# Nanobody variants against a bacterial MazG nucleotide pyrophosphohydrolase domain

Target, the MazG domain: MEQLLEKVRLLHIQNDFKNNGGEDKYFRMALLMEELGEICDALTKQKPNFKEEHADLLILLLGNCVAYDIDIIKLTSEKLDRLLKMKARTDGNGHSRLITELEEKE

Starting nanobody, numbered sequentially like the target: QVKLEESGGGLVQAGGSLRLSCAASGRTFSKRNLGWFRQTPGKERELVAAIAAVDDITHYADSVKGRFTISRDNAKSTVYLQMNSLKPEDTAVYYCAADVKFGIYAYWGPGTQVTVSS

A model of the two together, with the target as the first chain:
């Protein structure tokens, strides 16, 4: 992940996105919407570039992380850890919920 | 491939108006992000206005905000720059540009001169 972020940072520098509107928040939302549409188009028309369009979407999102100083690795890791604990709690039976309540009382 | 050609440049007095047009040829015009850039001698090319393919979301340089308007007509494969309340500092060569992807502008017109006299 760190190597991808560095490559995306270089792409933004090489194309001067900071100074030419390429890091504008509204413009980048439009770029993300277009790319999601390209994924949907590739799926519905069975185009051979379906997998590549996912890489394009990731590149755009990592671009937001570079442009807006988002520590995406930390944020995503922390979110996944919480979600995995919640699924274990909800997919278990009432025992999982009881264990959590006892821990909170201590 | 996209070919771009600007028109509508010229000499205008300060406070006047001018409308630039950029005719595009090639496929996929409606899917491209488009922009107008300008350059004065000895300076780097700067963004004036951009318009996204999706929902025609626009972005303007602070120096032109409220005075210039970018628009596009997909049926005519044309992007426009309406320039109002022109100032001598708006004097430059104006370039139409289209992106290859991600707002990376790779296709450029030859430029049209705009001269604003005092």
């Amino acid at each position: 992940m760190e190597q991808l972020l560095e490559k995306v940072r270089l792409l933004h520098i090489q194309n001067d996105f900071k100074n030419n509107g390429g890091e504008d928040k509204y413009f980048r939302m439009a770029l993300l919407m277009e790319e999601l549409g390209e994924i949907c188009d590739a799926l519905t028309k069975q185009k051979p570039n379906f997998k590549e369009e996912h890489a394009d979407l990731l590149i755009l999102l990592l671009g937001n992380c570079v442009a807006y100083d988002i520590d995406i690795i930390k944020l995503t890791s922390e979110k996944l850890d919480r979600l995995l604990k919640m699924k274990a709690r909800t997919d278990g039976n009432g025992h999982s919920r009881l264990i959590t309540e006892l821990e909170e009382k201590e | 491939q996209v070919k771009l050609e600007e028109s509508g440049g010229g000499l205008v007095q300060a406070g006047g108006s001018l409308r630039l047009s950029c005719a595009a040829s090639g496929r996929t015009f409606s899917k491209r992000n488009l922009g107008w850039f300008r350059q004065t001698p000895g300076k780097e090319r700067e963004l004036v206005a951009a318009i996204a393919a999706v929902d025609d979301i626009t972005h303007y340089a602070d120096s032109v905000k409220g005075r210039f308007t970018i628009s596009r007509d997909n049926a005519k494969s044309t992007v426009y720059l309406q320039m109002n309340s022109l100032k001598p500092e708006d004097t430059a060569v104006y370039y139409c540009a289209a992106d290859v992807k991600f707002g990376i502008y790779a296709y450029w017109g030859p430029g049209t001169q705009v001269t604003v006299s005092s």

All structures and outcomes here are a model's predictions, plausible but untested by experiment.

## D99E

Under D99E, the interface is predicted to weaken. The substitution lengthens an acidic side chain in the binder's CDR3, but neither sequence docks convincingly, so contacts cannot explain the difference. The starting design remains the parent sequence.

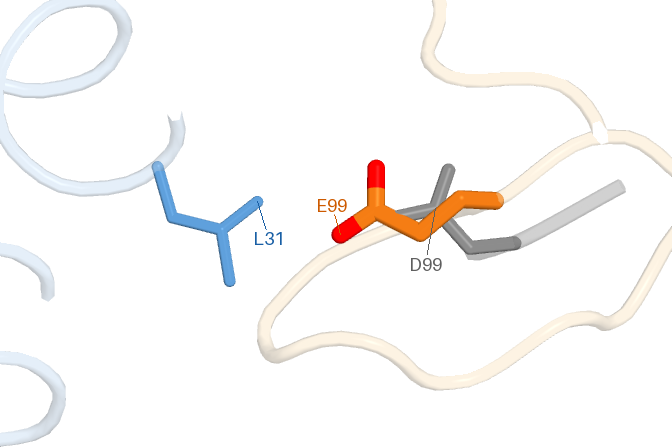
D99E near target L31, with the old side chain in gray, the new one in orange and the target in blue. Only one of the repeated predictions is pictured each time, with dashes for its possible hydrogen bonds; the text follows the consensus of the predictions, so the two can differ.

## K31R+D55L

Carrying K31R+D55L, the binder is expected to bind better than the parent sequence. A credible pose emerges, with L55 in CDR2 resting on target M33, a hydrophobic neighbour that plausibly suits leucine better than aspartate. R31 in CDR1 lies near the like-charged target K47. Neither substitution is tested alone, and both are carried forward.

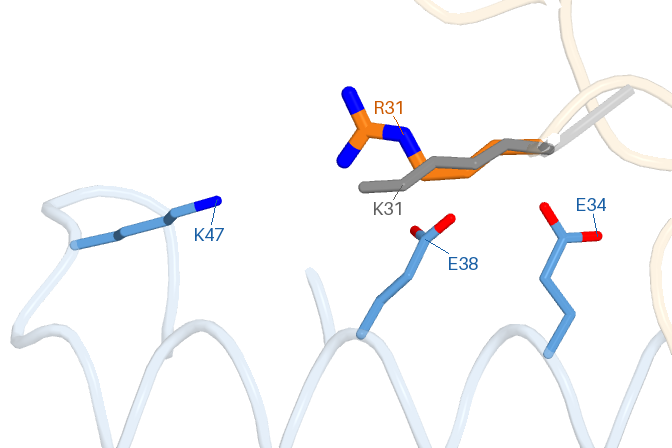
K31R with target E34, E38 and K47.

## K101E

The K101E variant is predicted to bind worse and is dropped. In the parent sequence, K101 in CDR3 forms salt bridges with target E35, E38, E53 and D56. Glutamate would bring negative charge into this acidic cluster, and repulsion probably explains why the pose becomes uncertain.

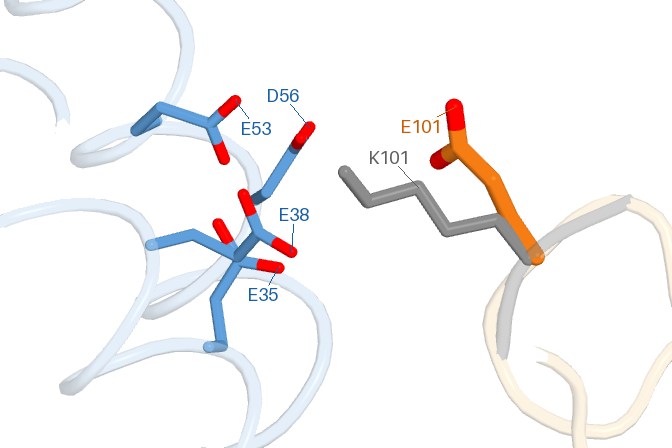
K101E beside target E35, E38, E53 and D56.

## G103Y

G103Y appears beneficial to predicted binding and joins the parent sequence. Glycine at this CDR3 position only grazes target F17 and L31. Tyrosine lies against target F17, N20, G21, G22 and F27 and hydrogen-bonds to the N20 backbone, so it seems to fill vacant space while adding a polar anchor. Binder I57 also gains contact with target F27.

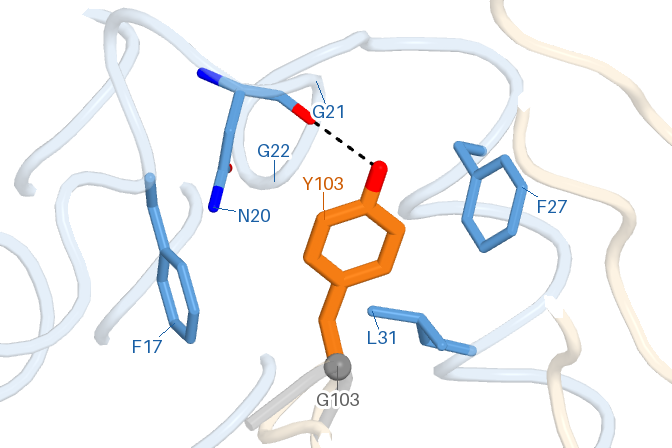
G103Y among target F17, N20, G21, G22, F27 and L31.

## H59E+K101Y+F102Y

H59E+K101Y+F102Y probably makes a far worse binder, with no reliable pose, and is discarded. Previously, H59 in CDR2 touches target G21, K101 pairs with the acidic cluster, and F102 in CDR3 sits against target D56, I59 and L60. Losing the positive charge is a reasonable suspect given K101E, but the other substitutions may contribute.

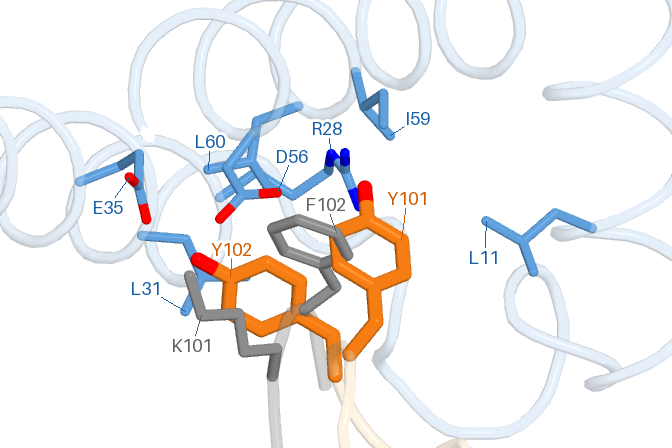
K101Y and F102Y with target L11, R28, L31, E35, D56, I59 and L60.

## I104E

Under I104E, the modelled interface becomes much weaker, so isoleucine stays. This CDR3 residue nestles against target L11, N15 and F17. A carboxylate would be poorly solvated on that largely nonpolar surface, which may be why the variant finds no dependable pose.

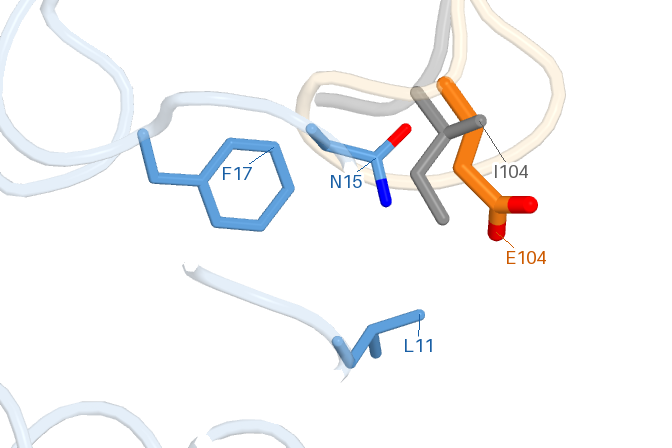
I104E, laid onto the earlier design's pose, beside target L11, N15 and F17.

## T58I+Y103Q+I104K

Carrying T58I+Y103Q+I104K, the binder is predicted to bind far worse than the parent sequence, which is retained. The pose is uncertain. T58 in CDR2 had hardly any contact with target F27, so likelier causes are the lost aromatic ring at binder position 103 and the charge introduced at 104, though their effects cannot be separated.

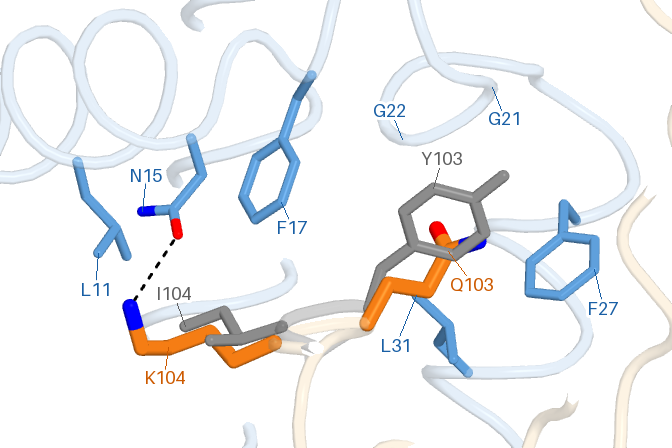
Y103Q and I104K with target L11, N15, F17, G21, G22, F27 and L31.

## A52Y

The A52Y variant is dropped, as its computed binding is much poorer and its placement unreliable. A52 in CDR2 sits directly against target F27. Where a methyl group already reaches the target, there is probably no room for a tyrosine ring.

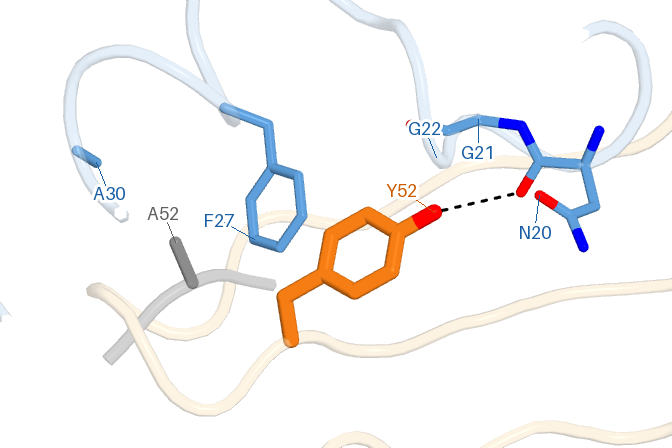
A52Y with target N20, G21, G22, F27 and A30.

## F102P+Y103A+I104V

F102P+Y103A+I104V appears strongly detrimental to predicted binding and is rejected. No convincing pose remains. These neighbouring CDR3 side chains all shrink, presumably giving up packing on target I59 and L60, F27, and L11 and F17, respectively. Proline may also distort the loop.

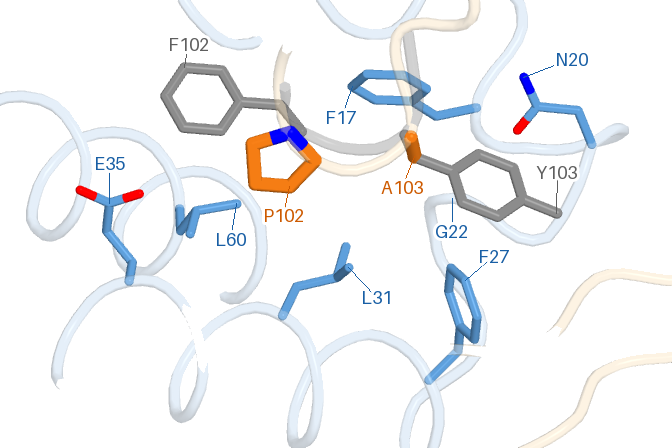
F102P and Y103A with target F17, N20, G22, F27, L31, E35 and L60.

## R31K+L55F

R31K+L55F is probably a neutral change, and the parent sequence stands. Binder R31 only brushes target E34, E38 and D41 here, whereas lysine forms a salt bridge with target E38 but lies near the positive K47. Binder F55 covers target M33 as leucine does. Both substitutions preserve the side chain's basic or hydrophobic character, which may be what matters.

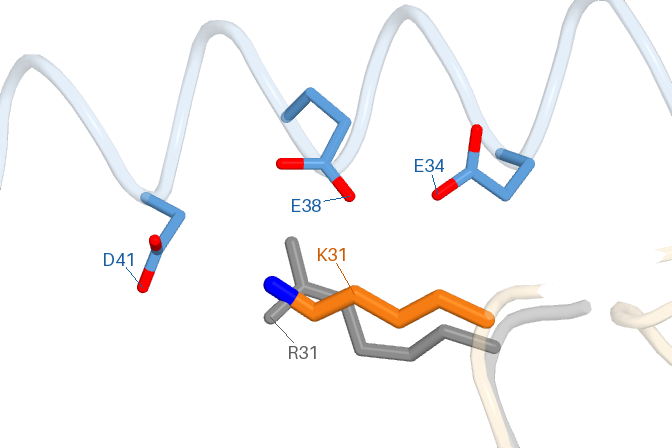
R31K near target E34, E38 and D41.

## N33P+Y103R

Under N33P+Y103R, the interface is expected to become far weaker, and neither substitution is kept. In CDR1, P33 adds target L31 and E34 to asparagine's contact with F27, while binder A53 gains packing and a backbone hydrogen bond with target E34. R103 still reaches target F17 and F27, but its hydrogen bond shifts from the backbone of N20 to that of G21, and binder I104 loses target F17.

The new contacts evidently do not compensate. A charge among aromatic rings or a proline-constrained loop could be responsible.

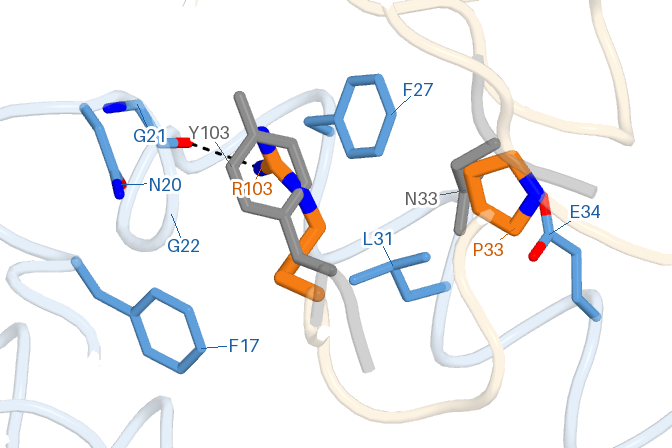
N33P and Y103R with target F17, N20, G21, G22, F27, L31 and E34.

## I104Y

Carrying I104Y, the binder is predicted to bind much worse than the parent sequence and no longer docks reliably. Tyrosine may be too bulky for the space beside target L11, N15 and F17. Together with I104E, this suggests a preference for a compact, nonpolar side chain, and isoleucine is retained.

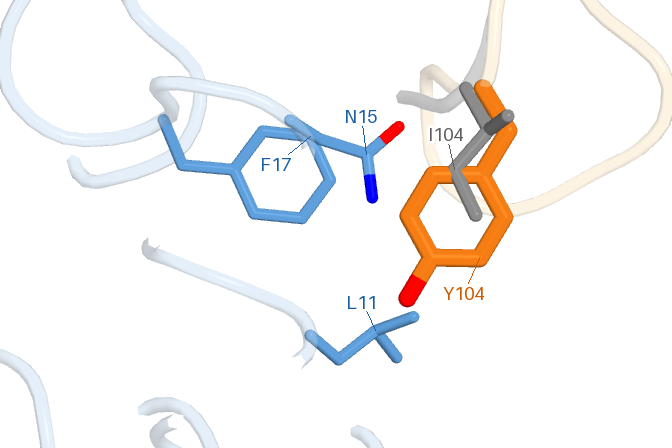
I104Y beside target L11, N15 and F17.

## I51R

The I51R variant is expected to bind far worse and is set aside. Either residue at this CDR2 position scarcely meets target F27, so direct contacts explain little. Nearby, binder L55 gains target A30 while binder V54 loses target M33. This position usually faces a nanobody's core, so arginine may disturb the loop's support.

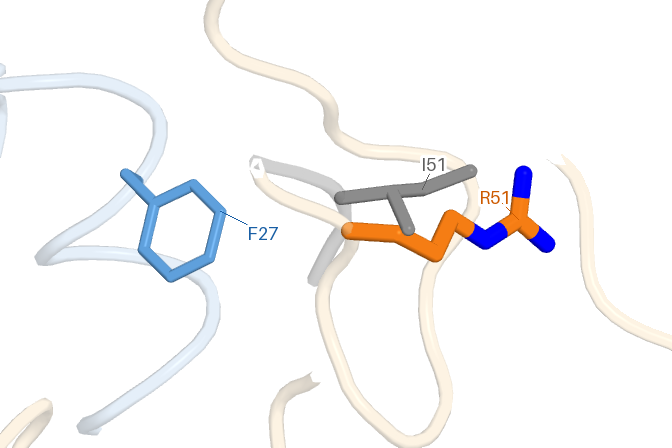
I51R near target F27.

## L55F+Y105M

L55F+Y105M appears inconsequential for predicted binding and is not adopted. F55 again rests on target M33. In CDR3, Y105 is at most in fleeting contact with target F27, and methionine finds no consistent partner. Binder Y103 trades target G21 for L31, and binder K101 loses its salt bridge to target E35, with no evident net cost.

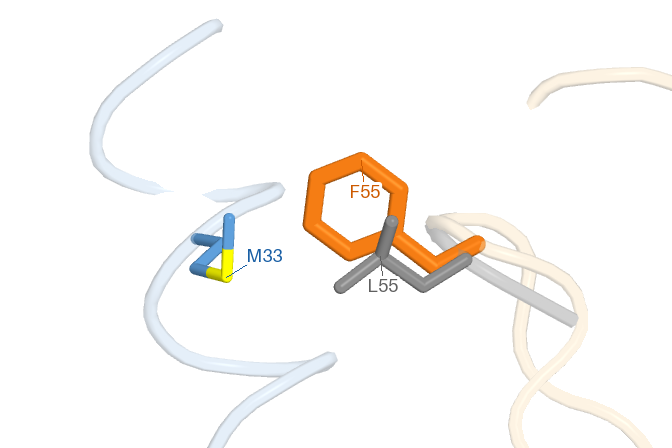
L55F against target M33.

## I57V

I57V probably gives a better binder and enters the parent sequence. Both side chains at this CDR2 position contact target Y26, F27 and A30, so the contacts do not explain the gain. The smaller valine may simply fit more comfortably.

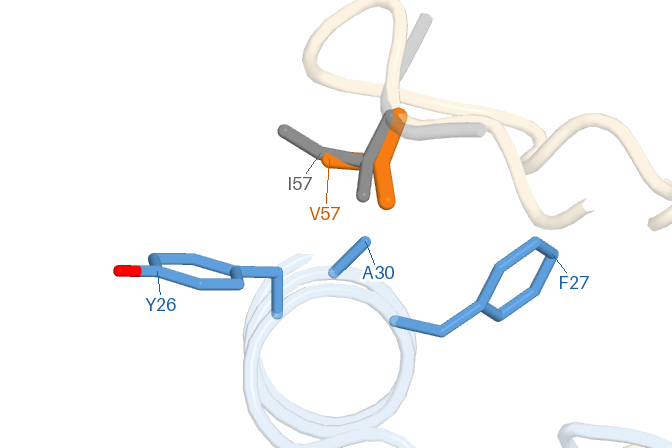
I57V against target Y26, F27 and A30.

## Y103L

Under Y103L, the predicted interface is weaker, so tyrosine stays. Leucine touches target F27 and L31 but gives up F17, the stretch from N20 to G22, and the backbone hydrogen bond. A new hydrogen bond from binder H59 to target D24 does not make up the difference. Hydrophobicity alone seems insufficient without tyrosine's reach and hydroxyl.

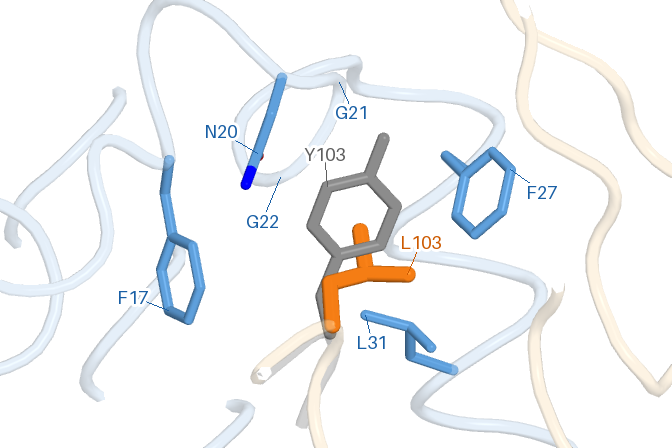
Y103L among target F17, N20, G21, G22, F27 and L31.

## N33S+K101R+Y105W

Carrying N33S+K101R+Y105W, the binder is expected to bind better than the parent sequence, and all three substitutions are kept. R101 preserves lysine's salt bridges with target E35, E53 and D56 and adds E38, plausibly because its broad guanidinium group spans more of the cluster. S33 touches target F27 as asparagine did, W105 has no persistent target contact, and binder I104 loses target N15. Arginine offers the most visible explanation, but no variant isolates it.

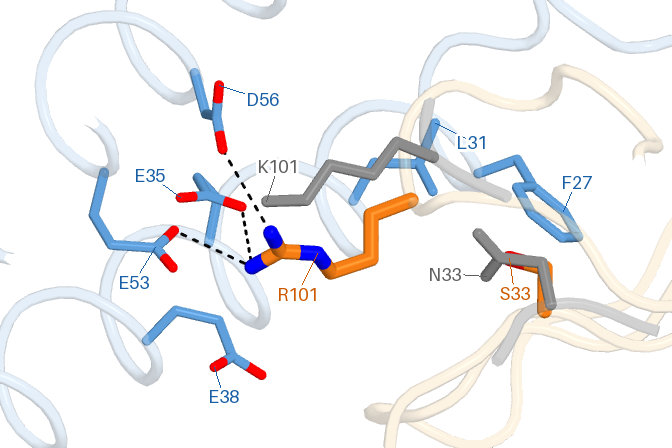
K101R and N33S with target F27, L31, E35, E38, E53 and D56.

## The resulting design

The best design carries K31R+N33S+D55L+I57V+K101R+G103Y+Y105W. It has a confidently modelled interface and is predicted to bind far better than the start.

Final sequence: QVKLEESGGGLVQAGGSLRLSCAASGRTFSRRSLGWFRQTPGKERELVAAIAAVLDVTHYADSVKGRFTISRDNAKSTVYLQMNSLKPEDTAVYYCAADVRFYIWAYWGPGTQVTVSS

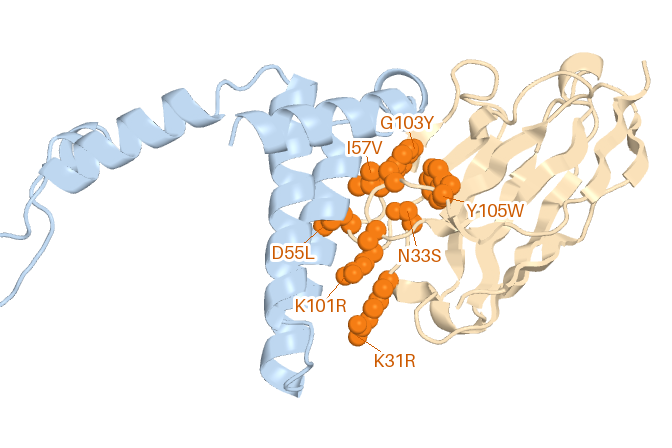
The final complex, with the target in pale blue, the binder in pale orange and side chains that differ from the start as orange spheres.

## What this target wants from a binder

The predictions favor a positive side chain at binder position 101, facing target E35, E38, E53 and D56. Beside it, they favor F102 against target I59 and L60, tyrosine at 103 spanning target F17 to F27 and bonding to the N20 backbone, and a compact hydrophobic residue at 104 against target L11 and F17.

Around target F27, the favored binder residues are small: S33, A50, A52 and V57, although only positions 52 and 57 are tested individually. Binder V54 and L55 cover target A30 and M33, with phenylalanine apparently tolerated at 55, and binder H59 and framework L47 meet target N20. Binder R31 ends up paired with target E38 and D41, though close to the positive K45 and K47, and lysine may serve equally well.

The predictions argue against negative charge at binder positions 101 and 104, tyrosine at 52 or 104, replacing Y103 with glycine or leucine, and arginine at 51, even though that position hardly contacts the target.